# Editing a minibinder against a Sporolactobacillus RNA 2',3'-cyclic phosphodiesterase

A phenylalanine on a β-strand, in a site otherwise rich in arginine, lysine and histidine, marked the surface studied on RNA 2',3'-cyclic phosphodiesterase from Sporolactobacillus. The binder was a helical protein of 69 residues, and each step was made on, and compared with, the best design so far (the baseline). All structures and binding effects, however plausible, were computed and not measured.

Target sequence: MSNHFFLAIPIAENLRSLLYETTDPFLESVCYKRRTDPRDYHITLFFFGGVDEERQENLNRTVARVTEKISAFQVILTGIDGFGEKHHPRVLFASLAPNHSLEALREKLSRELAEIGFVTESRPFHPHITLAKRWIEGELYHDLPVMDCAVSGKSWEVNGISLFRVRPGMSPQYQSVANFPFRNK

Starting binder: SEEERRRIEERYAPLIERVRQLLLAGEDAAARELFDAISSEEGMKAYDKYVELGDAYDLITDQYYSVLG

In silico complex, binder last:
């Protein structure tokens, strides 16, 4: 397997703790195969898969050029939700408020990455923070609680993004290999 | 064994990548059909056993459901 890379917003430490503590009672009461380590919480911007060294250098240069012109912005949580089946969501995640600054950043990155040969998603961007995935088949779950009141409205300042490498089988699973701060204030 | 690992990786790794490519191309019906095919009981056993395949499958699962529900 080649090294896999993705570009993402890491989550502020206090929000990592909040998300973990709020969801831990629920996640201890159900069975997901993969529970995300709080140190690995992130908002994915782009997943690239395998990227050789020459392409990594071009990627890093391109991302840096975009992010040095971006001002810091706030990201706001809205609750806990799920993708897939209603009672056994395949992906449990923290949801985010609509965010023009985040969407603009993603759009600028998408255009610039396409110019250097990366294929980018054309469908609407649905940013989220994955908390768990792959439920264990064969168990009956009771109605999943809605855990949004403790996290709704919590926010942090995003002042940069990072390129992460996937470390198969390790915890934390993701290693930051490049950091791209936003514009100095 | 190493031979069995390689054979299973050679089978599934390209299919996982193909799902990602079909999603990026907007080929929703083809993406759904292929994702369902690789999400078989046999596939899940492979992803549980071989960590690199499992990580790859888990990463495209997030993308798949965020786009197609």
């Amino acid at each position: 397997m080649s090294n896999h890379f993705f570009l993402a917003i890491p989550i502020a430490e206090n929000l990592r703790s909040l998300l973990y503590e709020t969801t831990d009672p629920f996640l201890e009461s159900v069975c997901y195969k993969r529970r995300t380590d709080p140190r690995d919480y992130h908002i994915t911007l782009f997943f690239f898969g395998g990227v050789d060294e020459e392409r990594q250098e071009n990627l890093n240069r391109t991302v840096a050029r975009v992010t040095e012109k971006i001002s810091a912005f706030q990201v706001i949580l809205t609750g806990i939700d799920g993708f897939g089946e209603k009672h056994h969501p395949r992906v449990l995640f923290a949801s985010l408020a609509p965010n023009h600054s985040l969407e603009a950043l993603r759009e600028k990155l998408s255009r610039e990455l396409a110019e250097i040969g990366f294929v980018t998603e054309s469908r609407p961007f649905h940013p989220h923070i994955t908390l768990a995935k792959r439920w264990i088949e064969g168990e009956l779950y009771h109605d999943l609680p809605v855990m949004d009141c403790a996290v709704s409205g919590k926010s942090w300042e995003v002042n940069g993004i990072s390129l992460f490498r996937v470390r198969p089988g390790m915890s934390p699973q993701y290693q930051s290999v490049a950091n791209f701060p936003f514009r100095n204030k | 064994s190493e031979e069995e690992r390689r054979r299973i990786e050679e089978r599934y790794a390209p299919l996982i990548e193909r799902v990602r490519q079909l999603l990026l191309a907007g080929e929703d019906a083809a993406a759904r059909e292929l994702f369902d095919a690789i999400s078989s009981e046999e596939g899940m056993k492979a992803y549980d056993k071989y960590v690199e395949l499992g990580d790859a499958y888990d990463l495209i699962t997030d993308q798949y459901y965020s786009v197609l529900g």

## Step 1: E9Q and I60L

Binder Glu9 in helix 1 and Ile60 in helix 4, neither in steady contact with the target, became glutamine and leucine. Predicted binding was stronger, and both edits entered the baseline. The new side chains also lacked steady contacts, although binder Val51 gained packing on target Gly169 and binder Ser66 lost a backbone hydrogen bond to target His126. The effect was presumably indirect and could not be assigned to either edit.

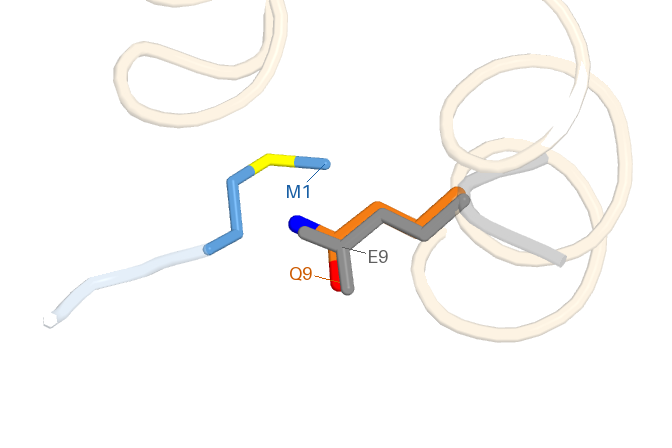
E9Q near target Met1, with the old side chain gray, the new one orange and target residues blue. Dashes in these pictures mark polar contacts in a single prediction; the discussion ignores those that don't recur across predictions.

## Step 2: G69Y

The binder's terminal Gly69, which shared a backbone hydrogen bond with target Gly84, became tyrosine. This was predicted to be severely damaging. The variant could not be placed reliably on the target, perhaps because such a close backbone approach left no room for a ring.

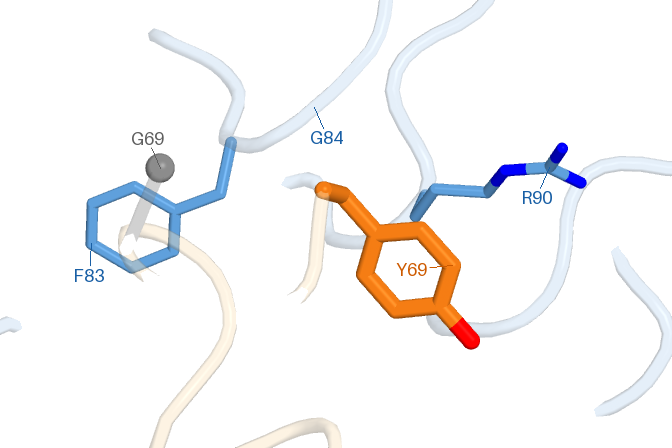
G69Y laid onto the earlier pose, with target Phe83, Gly84 and Arg90.

## Step 3: Y47F

Binder Tyr47 in helix 3, which only grazed target Arg34, lost its hydroxyl. The edit was predicted to be tolerated, without gain, and was not kept. Phenylalanine made the same marginal contact, suggesting that the hydroxyl contributed little.

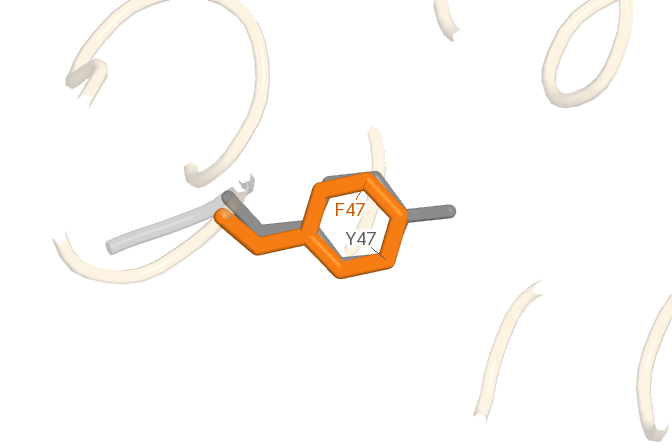
Y47F, with no target residue near enough to draw.

## Step 4: S39Y

Tyrosine replaced Ser39, a binder loop residue with no lasting target contact. The edit was computed to be favorable and was carried forward.

Tyr39 packed on target Arg90, which also gained a salt bridge from binder Asp36, while binder Leu59 added contacts with target His4 and Phe6. Some packing was lost, including that of binder Tyr65 on Arg90. An aromatic ring can lie against arginine's flat guanidinium group, so tyrosine probably supplied a surface that serine was too short to offer.

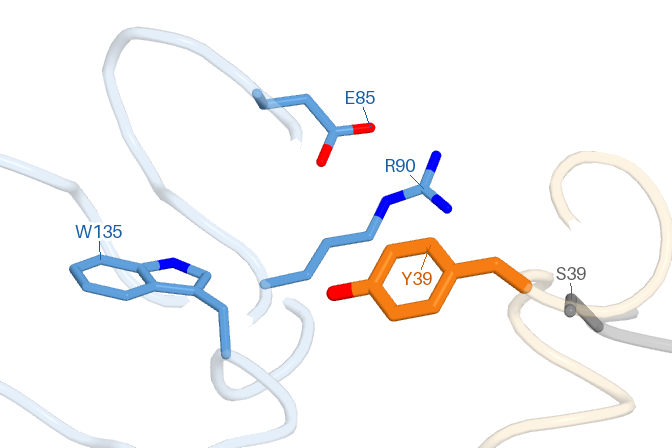
S39Y with target Glu85, Arg90 and Trp135.

## Step 5: D55A

Binder Asp55 in helix 4 became alanine. In the baseline it had packed on target Val166 and hydrogen-bonded to target Gln173 and the Gly169 backbone. The edit was predicted to be advantageous and joined the baseline.

Ala55 packed on target Met1 and Pro168. Binder Glu52 gained contact with Met1 and binder Asp58 took up a hydrogen bond to Gln173, while binder Asp48 and Leu59 lost packing on target Lys33 and His4, respectively. A methyl group may have suited this nonpolar patch better than a carboxylate, whose hydrogen bonds must repay the cost of shedding water.

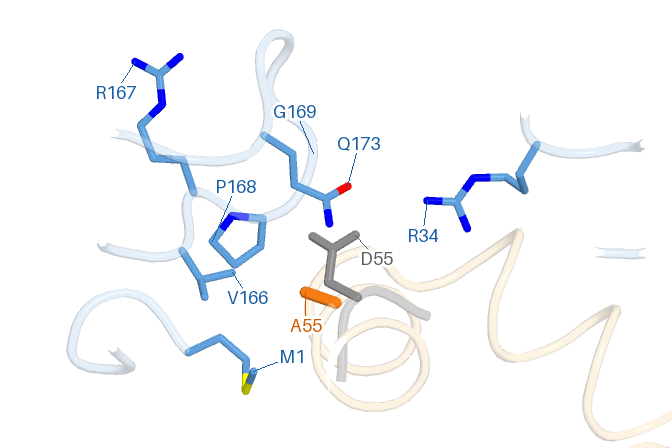
D55A with target Met1, Arg34, Val166, Pro168, Gly169 and Gln173.

## Step 6: F35E

Glutamate replaced binder Phe35 in helix 2, which lightly brushed target Arg90. The change was computed to be highly unfavorable, and no dependable pose emerged. So faint a contact did not explain the result; the ring may have supported the binder's own fold.

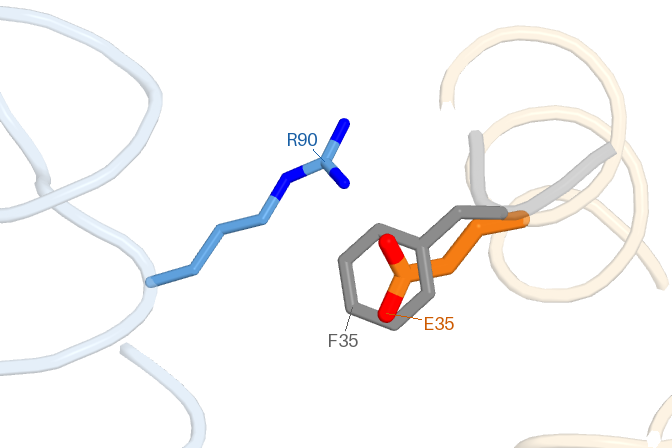
F35E superimposed on the earlier pose, with target Arg90.

## Step 7: Y64F

Binder Tyr64 in helix 4, which had no steady partner on the target, became phenylalanine. Predicted binding was essentially unchanged, so the baseline stood. The new ring likewise made no lasting contact, consistent with a hydroxyl that had no role at the interface.

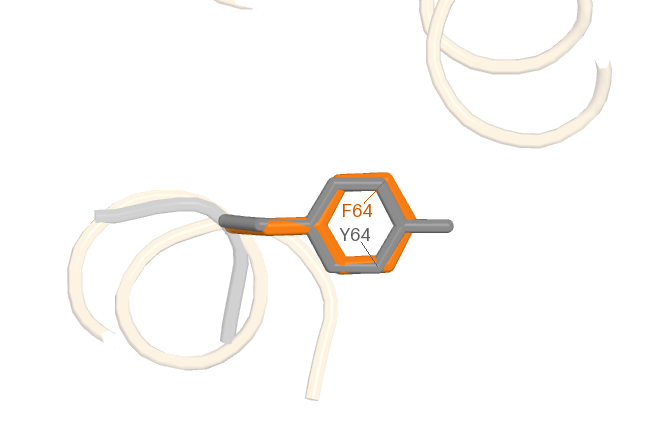
Y64F, with no target residue within drawing range.

## Step 8: A56R

Binder Ala56 in helix 4, which rested on target Met1, became arginine. Predicted binding was much weaker. Arg56 packed on target His4 instead, binder Glu52 lost its packing on Met1, and binder Asp58 lost its bonds to target Lys133 and Gln173. The long, charged side chain probably disturbed the seating of the helix.

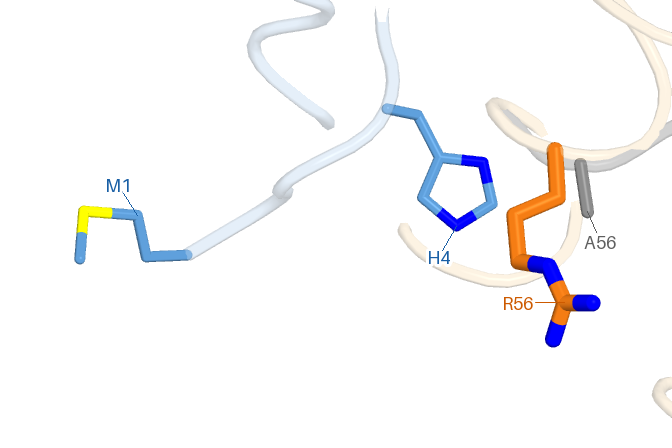
A56R with target Met1 and His4.

## Step 9: L59P

Proline replaced binder Leu59, which packed from helix 4 onto target Phe6, Phe47 and Val166. The edit was predicted to be very damaging, and the modelled placement became unreliable. Proline both removes leucine's nonpolar reach and lacks the amide hydrogen that a helix needs, so either effect could have been responsible.

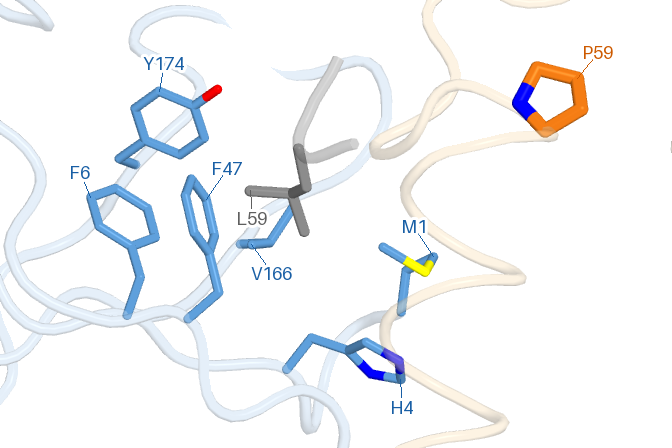
L59P laid onto the earlier pose, with target residues including Phe6, Phe47 and Val166.

## Step 10: A56N

Binder Ala56, still against target Met1, was changed to asparagine. This was computed to be unfavorable, though less so than arginine. Asn56 hydrogen-bonded to target His4, and binder Asp48 gained a salt bridge to target Lys33, but the bond from binder Asp58 to target Gln173 disappeared again. Both larger, polar replacements had traded Met1 for His4, suggesting that a small nonpolar residue fitted best.

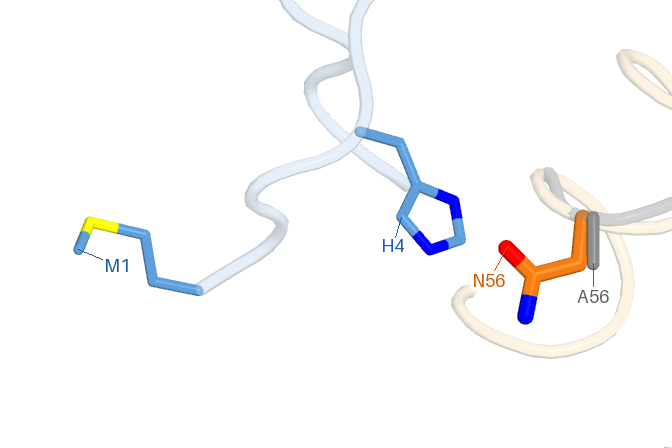
A56N with target Met1 and His4.

## Step 11: L24R

Binder Leu24 in helix 1, which packed on target Val119, became arginine. The change was computed to be neutral and was not adopted. Arg24 kept the contact, plausibly because its aliphatic stem could stand in for leucine.

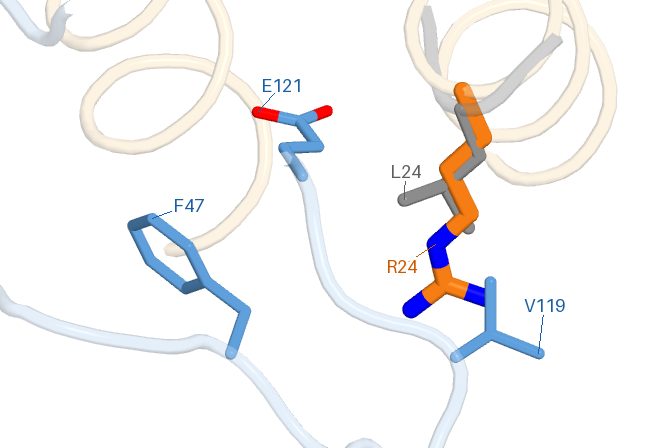
L24R with target Phe47, Val119 and Glu121.

## Step 12: M44L

Leucine replaced binder Met44, which lay against target Arg134 from helix 3. Predicted binding stayed about level, and methionine was retained. Leu44 packed on the same arginine, so either nonpolar side chain appeared sufficient.

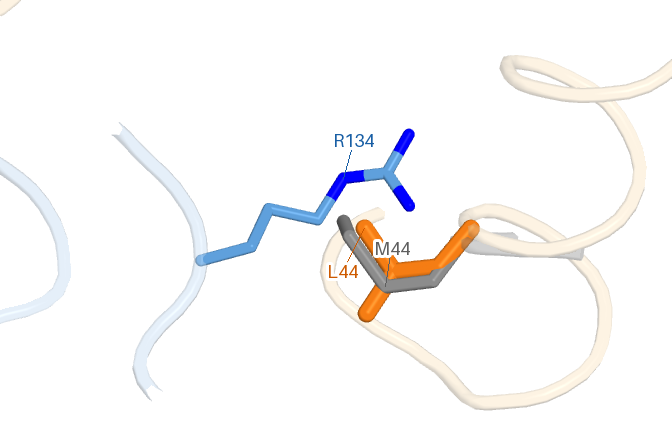
M44L with target Arg134.

## Step 13: S66K

Binder Ser66, near the end of helix 4, became lysine; in the current baseline its backbone hydrogen-bonded to that of target His126. The edit was computed to be strongly unfavorable.

Lys66 packed on target Phe83, His126 and His128, but the backbone bond was gone. Despite some new packing elsewhere, binder Asp36 and Tyr39 lost target Arg90, and binder Asp58 lost its salt bridge to target Lys133. A long cation probably fitted poorly in this basic site and displaced more useful interactions.

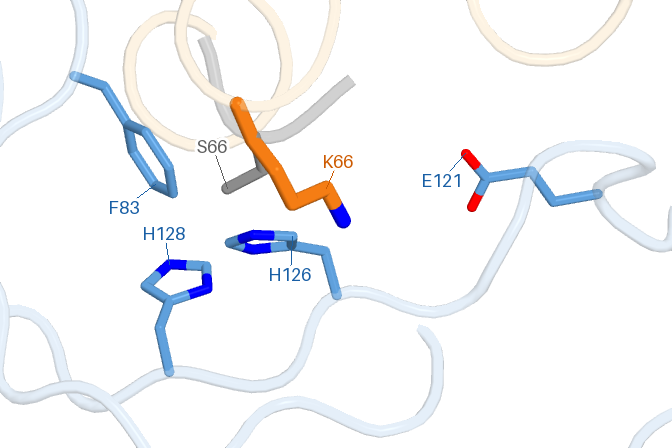
S66K, with the old binder laid onto the new pose, beside target Phe83, Glu121, His126 and His128.

## Step 14: D58F

Phenylalanine replaced binder Asp58 in helix 4, which formed salt bridges with target Arg34 and Lys133 and a hydrogen bond with target Gln173. Predicted binding became far weaker.

The binder shifted, with Phe58 packing on target Arg34 and Arg134 and making a backbone hydrogen bond to Lys133. Binder Tyr39 moved from target Arg90 to Arg134, and binder Met44 and Ala56 lost their packing. The ring apparently could not replace a compact negative charge between basic side chains.

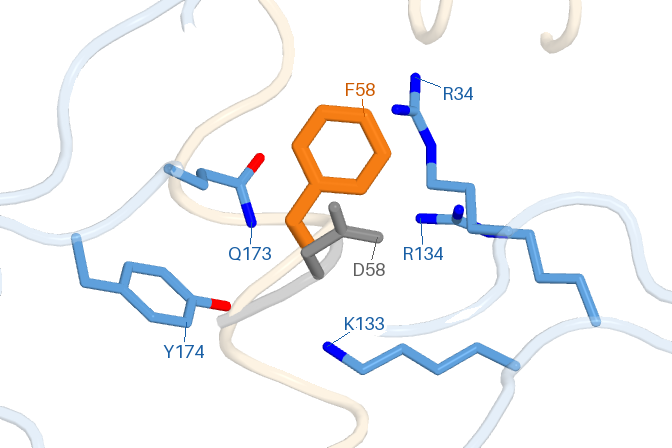
D58F with target Arg34, Lys133, Arg134, Gln173 and Tyr174.

## Step 15: D36N and A56R

Binder Asp36 in helix 2, salt-bridged to target Arg90, became asparagine, while binder Ala56, against target Met1, became arginine. Together they were predicted to be damaging and were not kept.

Asn36 held Arg90 through a hydrogen bond, Arg56 packed on target His4, and binder Asp58 again lost target Lys133 and Gln173. This pattern resembled A56R alone, although the contacts did not explain why the pair was penalized less. D36N was never tested by itself.

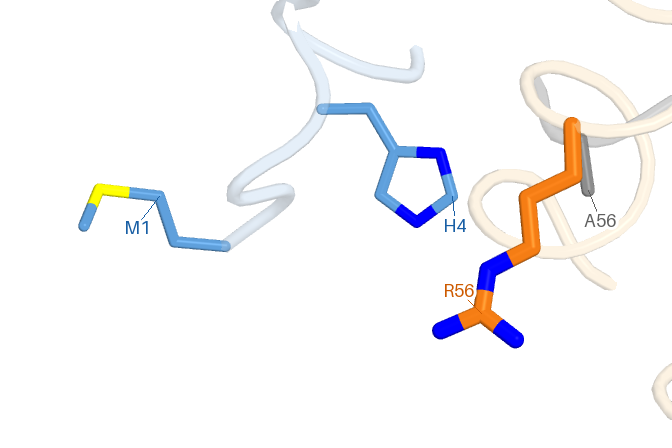
A56R in the double variant, with target Met1 and His4.

## The final design

The best design carried E9Q, I60L, S39Y and D55A. Its predicted binding was much stronger than that of the starting design, and its interface was modelled with confidence.

Final binder: SEEERRRIQERYAPLIERVRQLLLAGEDAAARELFDAIYSEEGMKAYDKYVELGAAYDLLTDQYYSVLG

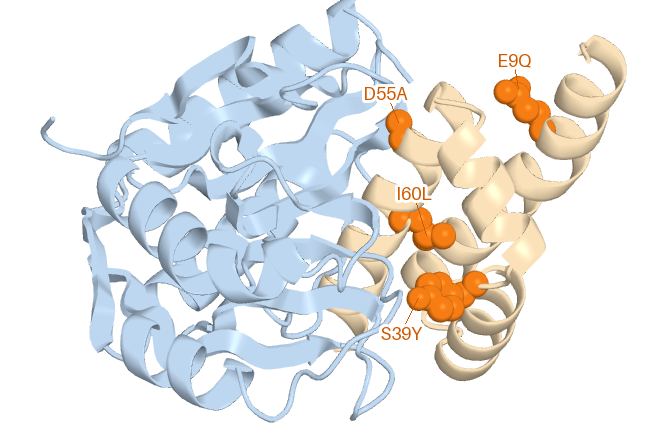
The final complex, with the target pale blue, the binder pale orange and side chains that differ from the start as orange spheres.

## What the predictions favored

Helix 4 carried most of the interface. The predictions favored leucine at binder position 59 against target Phe6, Phe47 and Val166, and aspartate at 58 between target Arg34 and Lys133. Alanine was preferred at 55 and 56, beside target Met1, as was serine at 66, where the backbone met target His126. Binder Asp62 and Tyr65 contacted target Thr130 and Phe83, respectively, but were not varied.

Outside that helix, tyrosine was favored at binder position 39, against target Arg90. Binder Asp28, Asp36 and Asp48 paired with target Arg123, Arg90 and Arg134, although their individual value was not established. Binder positions 24, 44, 47 and 64 tolerated the replacements tried.

The predictions argued against larger polar residues at 56, an aromatic at 58, proline at 59, lysine at 66, tyrosine in place of Gly69 and glutamate in place of Phe35. Overall, they favored acidic and aromatic partners for the target's basic residues, with compact side chains where helix 4 lay close to the surface.